# Substitutions in a nanobody against a VapC family toxin

The target is a VapC family toxin of a type II toxin-antitoxin system from Bacteroidota.

Target sequence: MYYIDTDVLIHFLVNQNSSLHSQAKILLHQFVEEGNLSLSWLSIQEAAFVLAKLNQPNDVIITSLDFLTATIPINYGPAEFARAVTLAKLVGFKNFNDCLHTAIAEQYCTDLYTCNIKDFGIIKDHTFLNIHFVR

Starting nanobody, numbered sequentially along the chain: QVQLVESGGGMVQPGGSLRLSCAASGFISSDDILSWVRRAPGKGPEWVSDILLRIGFRWYADSVKGRFTISRDNAKNTLYLQMNSLKPEDTALYYCARSPPYSPDEPDHWGQGTQVTVSS

Every structure here is predicted, and every binding outcome is inferred from those predictions rather than measured.

## CDR2 and the target helices

The first mutant carries R58P, and its complex with the target is predicted to be tighter than that of the starting design. Arg58, in CDR2, has no stable partner, whereas Pro58 rests against target Thr63, and the binder's neighbouring Phe57 now reaches that threonine too. Proline restricts the backbone, so it may help both by adding contact and by positioning Phe57. This mutant becomes the parent, the design on which further substitutions are made.

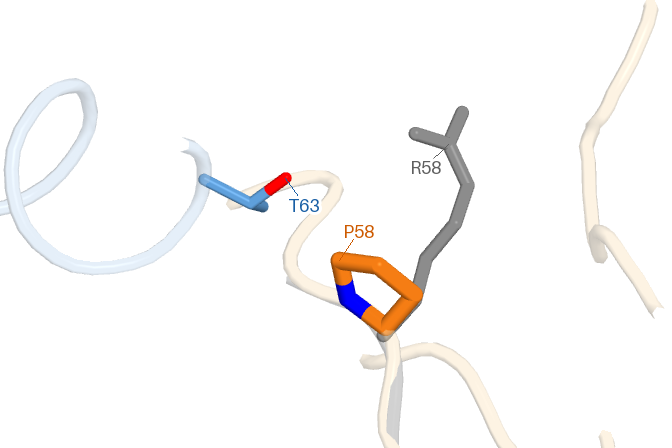
R58P beside target Thr63, with the old side chain in gray, the new one in orange and the target residue in blue. Dashes in these pictures mark polar contacts in a single prediction; the text counts only contacts that most of the models share.

The predicted consequence of F57G is greatly weakened binding. In the parent, the Phe57 ring lies against target Phe12, Leu13, Thr63, Ser64 and Phe67, a largely hydrophobic patch. The mutant cannot be placed reliably on the target, plausibly because glycine has no side chain to cover this surface. Phe57 is retained.

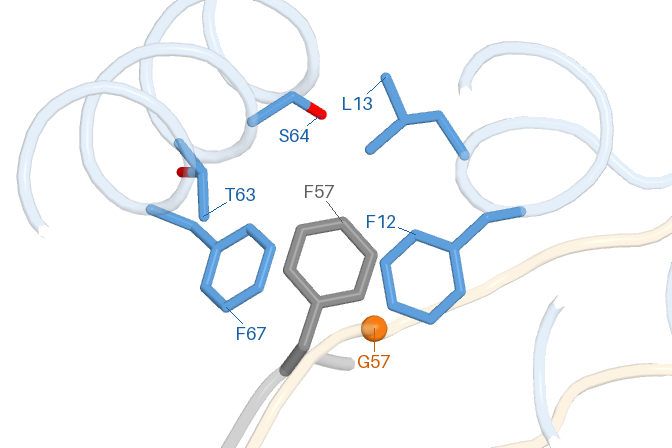
F57G with target Phe12, Leu13, Thr63, Ser64 and Phe67.

What D50S/L52F does to modelled binding is weaken it sharply. The parent's Asp50 forms a salt bridge with target Lys25, and its Leu52 touches target His29. No dependable complex emerges for the mutant. The missing charge or the bulkier ring could be responsible, but their effects cannot be separated, and neither substitution is kept.

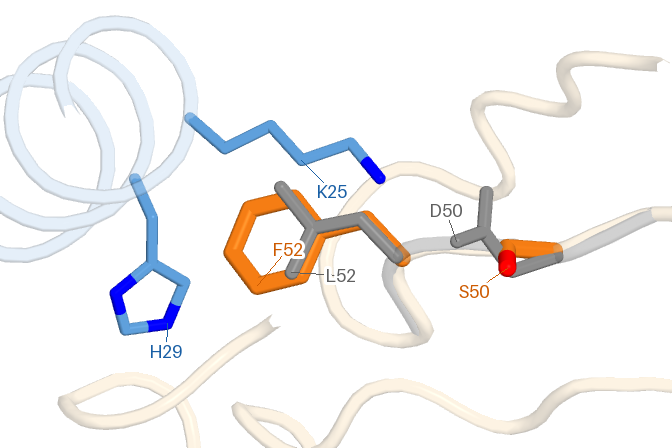
D50S/L52F superimposed on the parent's pose, with target Lys25 and His29.

The W59Q mutant is predicted to bind the target less well. Binder Trp59 hydrogen-bonds to the backbone of target Phe12 while packing against Phe12, His21 and Lys25. Glutamine keeps that bond and adds one to His21, but loses the packing. Nearby, binder Leu52 shifts from target His29 to Lys25, and binder Ile55 meets target Leu28. These contacts apparently cannot replace the broad indole ring, so the parent stands.

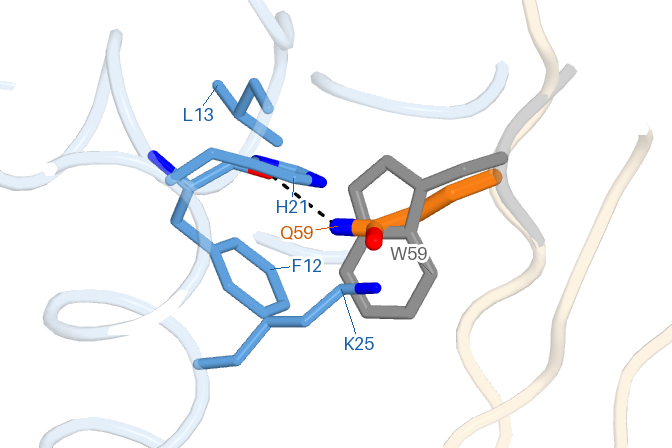
W59Q with target Phe12, Leu13, His21 and Lys25.

## The loops around target His29 and Lys25

With L52D/Y102S, the computed complex is far tighter than with the parent. Asp52 preserves leucine's contact with target His29 and adds a hydrogen bond, a pairing that suits a carboxylate and an imidazole. Binder Ile55 also gains contact with His29, and binder Asp105 forms a salt bridge with target Lys25, although binder Pro104 leaves target Ser22. Residue 102 only grazes target Ile26, whether tyrosine or serine. Asp52 is therefore the likelier contributor, but no mutant isolates it. Both substitutions pass into the new parent.

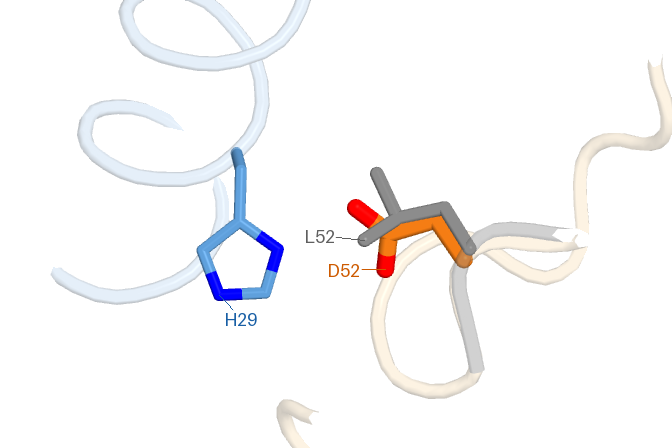
L52D beside target His29.

For P58V/P101L, the expected consequence is weakened binding. Val58 loses proline's contact with target Thr63, while Leu101, in CDR3, still meets target His29 as Pro101 does. Elsewhere, binder Ile55 loses His29 and binder Pro104 regains target Ser22. A cost at position 58 would agree with the R58P result, although leucine may share the blame. Both prolines stay.

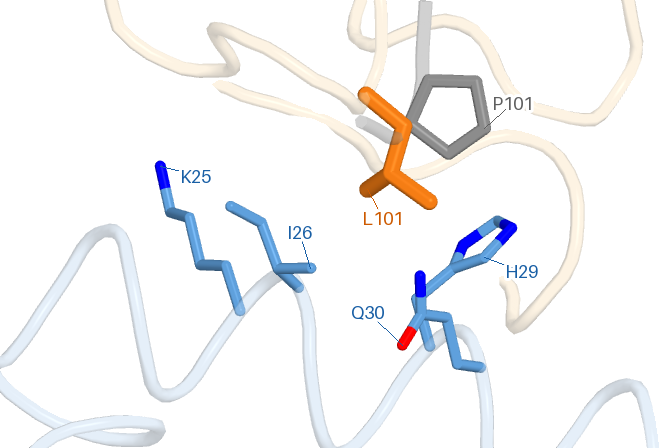
P101L with target Lys25, Ile26, His29 and Gln30.

The modelled effect of W59D/S102M is to weaken binding greatly. The binder's new Asp59 forms a hydrogen bond with target His21 and a salt bridge with target Lys25, and its Met102 settles against target Ile26. However, the tryptophan's packing and backbone hydrogen bond disappear, and binder Pro104 and Asp105 both lose their interactions with Lys25. As with W59Q, polar contacts seem a poor exchange for the ring, though Met102 is not tested alone. The parent is unchanged.

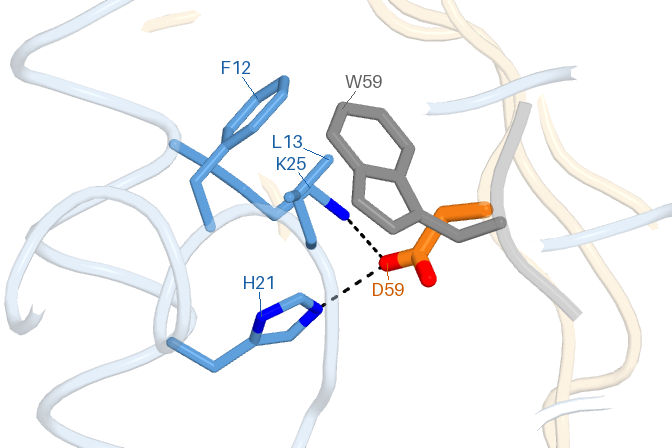
W59D with target Phe12, Leu13, His21 and Lys25.

The S30I/D52N mutant is expected to bind far worse. Position 30, in CDR1, makes no lasting contact as either residue. Asn52 only brushes target His29, without the hydrogen bond that aspartate makes, and binder Arg54 also loses contact with this histidine. Since asparagine is nearly the same size as aspartate, the result suggests that the charged carboxylate matters, although Ile30 could act indirectly. The pair is set aside.

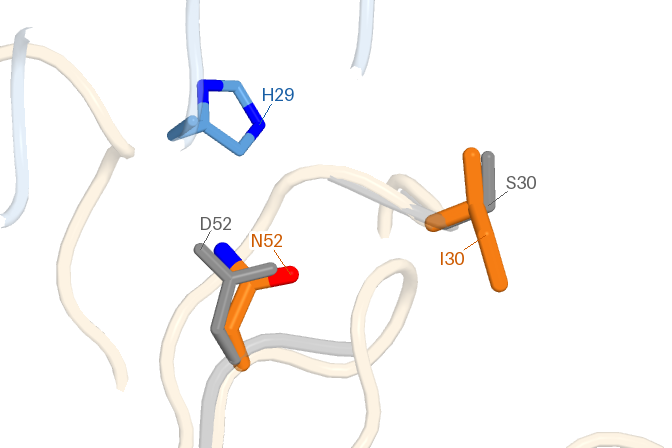
S30I/D52N with target His29.

The binder bearing P101G forms a looser predicted complex than the parent does. Pro101 lies against target His29, whereas glycine scarcely reaches it or target Ile26. Binder Asp31 also trades its packing and side-chain hydrogen bond with His29 for a backbone hydrogen bond. Removing the side chain at 101 probably leaves the histidine less well enclosed, and Pro101 is kept.

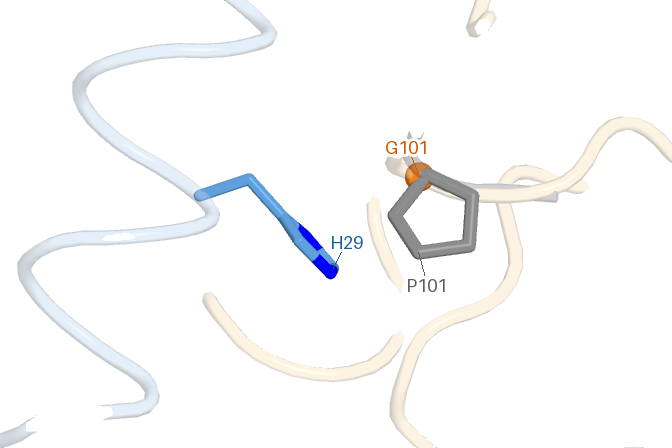
P101G beside target His29.

## The helix end near target Glu33

The computed consequence of D52T/R54M is much weaker binding. Met54 maintains arginine's contacts with target His29 and Val32 and extends to Glu33. Thr52, in contrast, loses the hydrogen bond to His29 and hardly touches it, and the salt bridge from binder Asp105 to target Lys25 is lost. The resemblance to S30I/D52N points toward position 52 without excluding a cost at 54. Neither change is carried forward.

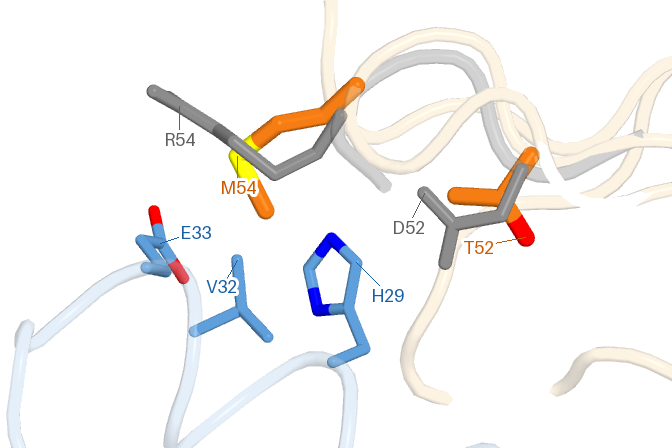
D52T/R54M with target His29, Val32 and Glu33.

What P101V does to predicted binding is leave it about as it is. Valine packs against target His29 as proline does, which suggests that a compact nonpolar side chain is enough here. Binder Arg54 gains a salt bridge with target Glu33 and binder Pro104 touches target Ser22, while binder Asp105 loses its bridge to target Lys25. These shifts may offset one another, and the parent keeps proline.

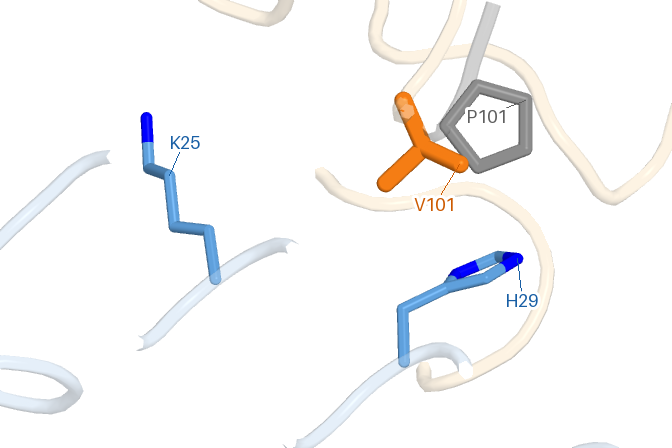
P101V with target Lys25 and His29.

The D31N mutant is modelled as binding about equally well. Asp31, in CDR1, touches and hydrogen-bonds to target His29 but sits near the like charge of target Glu33. Asparagine removes that repulsion and bonds to Glu33 instead, still resting on His29. The exchange appears roughly even, and Asp31 remains.

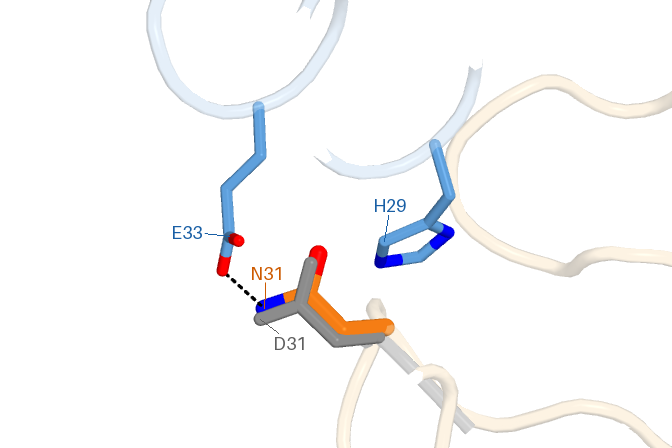
D31N with target His29 and Glu33.

## The acidic residues facing target Lys25

With D50N/D52Y, the complex is predicted to be far looser than with the parent. This pair removes the carboxylates that engage target Lys25 and His29 and introduces a large ring at 52. The mutant has no trustworthy bound orientation, so its contacts cannot be read. Lost charge and crowding are both plausible causes, and the aspartates are retained.

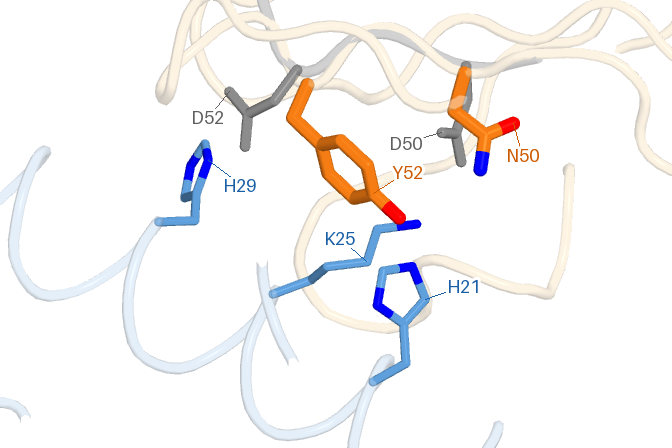
D50N/D52Y superimposed on the parent's pose, with target His21, Lys25 and His29.

D50G/D105L has the expected consequence of severely weakened binding. In the parent, Asp50 from CDR2 and Asp105 from CDR3 converge on target Lys25, and Asp105 also hydrogen-bonds to target Ser22. Again, no reliable complex is obtained. Stripping the lysine of its acidic partners is a reasonable explanation, though each substitution's share is unknown. The parent stands.

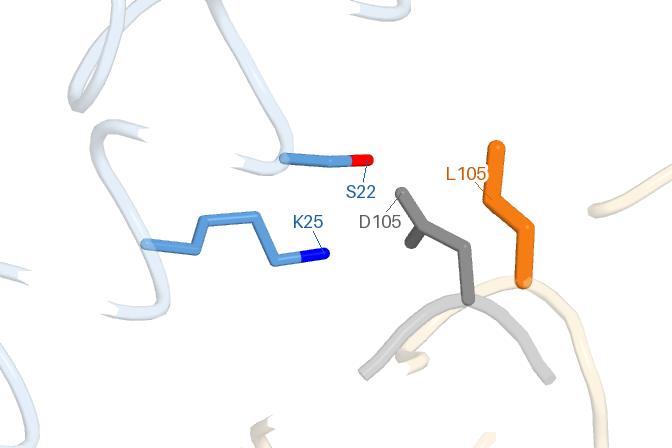
D105L superimposed on the parent's pose, with target Ser22 and Lys25.

What D105W does to computed binding is weaken it greatly. Tryptophan lies against target Lys25 and Ile26, but gives up the hydrogen bond to Ser22 and the salt bridge to Lys25. Binder Pro104 also loses contact with the lysine. Because P101V loses the same bridge at no evident cost, the penalty probably also involves the missing hydrogen bond or the ring's bulk. Asp105 is kept.

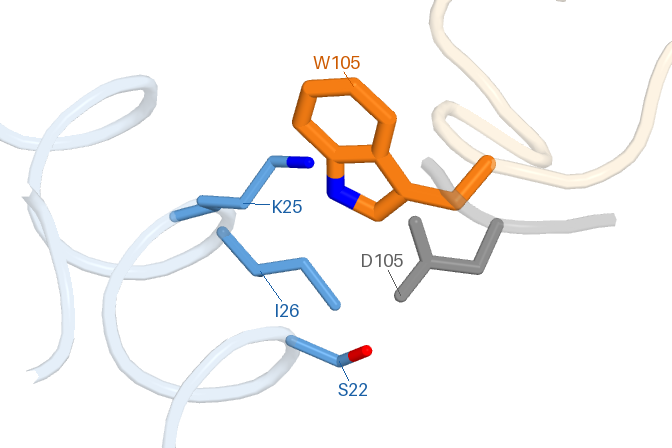
D105W with target Ser22, Lys25 and Ile26.

## The surface between target Phe67 and Val32

The I55L mutant is predicted to bind the target better. Leucine touches the same target residues as isoleucine: Phe12, His29, Val32 and Phe67. The contacts therefore do not explain the gain, although leucine's different branching may fit this mostly nonpolar surface more closely. The substitution is carried forward.

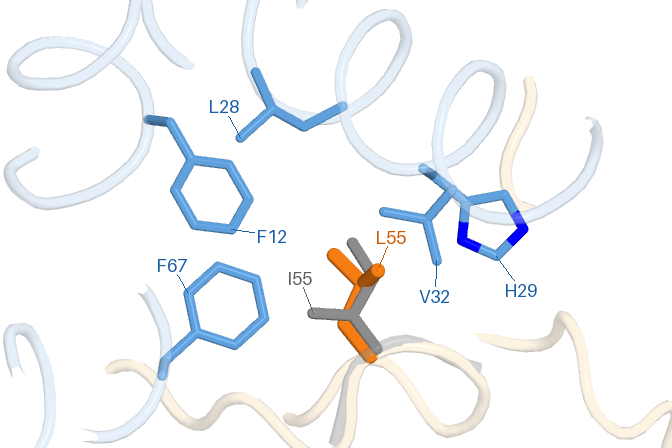
I55L with target Phe12, Leu28, His29, Val32 and Phe67.

## The whole interface

The best design of the series carries L52D/I55L/R58P/Y102S. Its interface is modelled with confidence, and it is predicted to bind far better than the starting nanobody.

Final sequence: QVQLVESGGGMVQPGGSLRLSCAASGFISSDDILSWVRRAPGKGPEWVSDIDLRLGFPWYADSVKGRFTISRDNAKNTLYLQMNSLKPEDTALYYCARSPPSSPDEPDHWGQGTQVTVSS

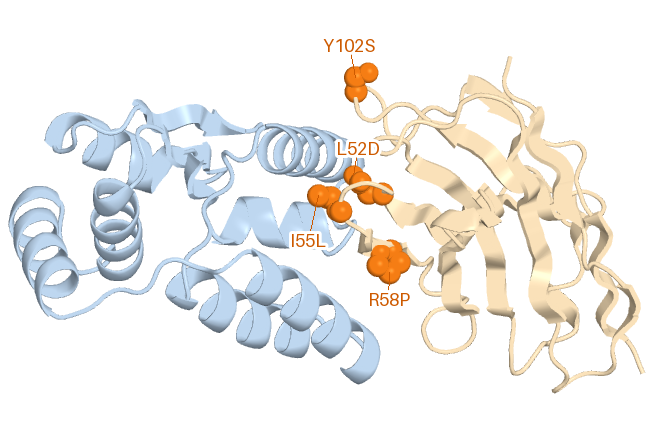
The final complex, with the target in pale blue, the binder in pale orange and the side chains that differ from the start as orange spheres.

The predictions favor a binder whose CDR2 covers the hydrophobic surface around target Phe12 and Phe67, using aromatic rings at 57 and 59 and leucine at 55, with proline at 58 against target Thr63. Around target His29, they favor aspartate at binder position 52 and a compact nonpolar residue, proline or valine, at 101, while position 31 accepts aspartate or asparagine. Target Lys25 is best matched by binder Asp50 and Asp105, the latter also bonding to target Ser22. The preferences at 50 and 52 rest on paired substitutions and are less certain.

The predictions disfavor glycine at binder positions 57 and 101, smaller polar replacements for Trp59, and the exchange of Asp50, Asp52 or Asp105 for uncharged or bulky side chains.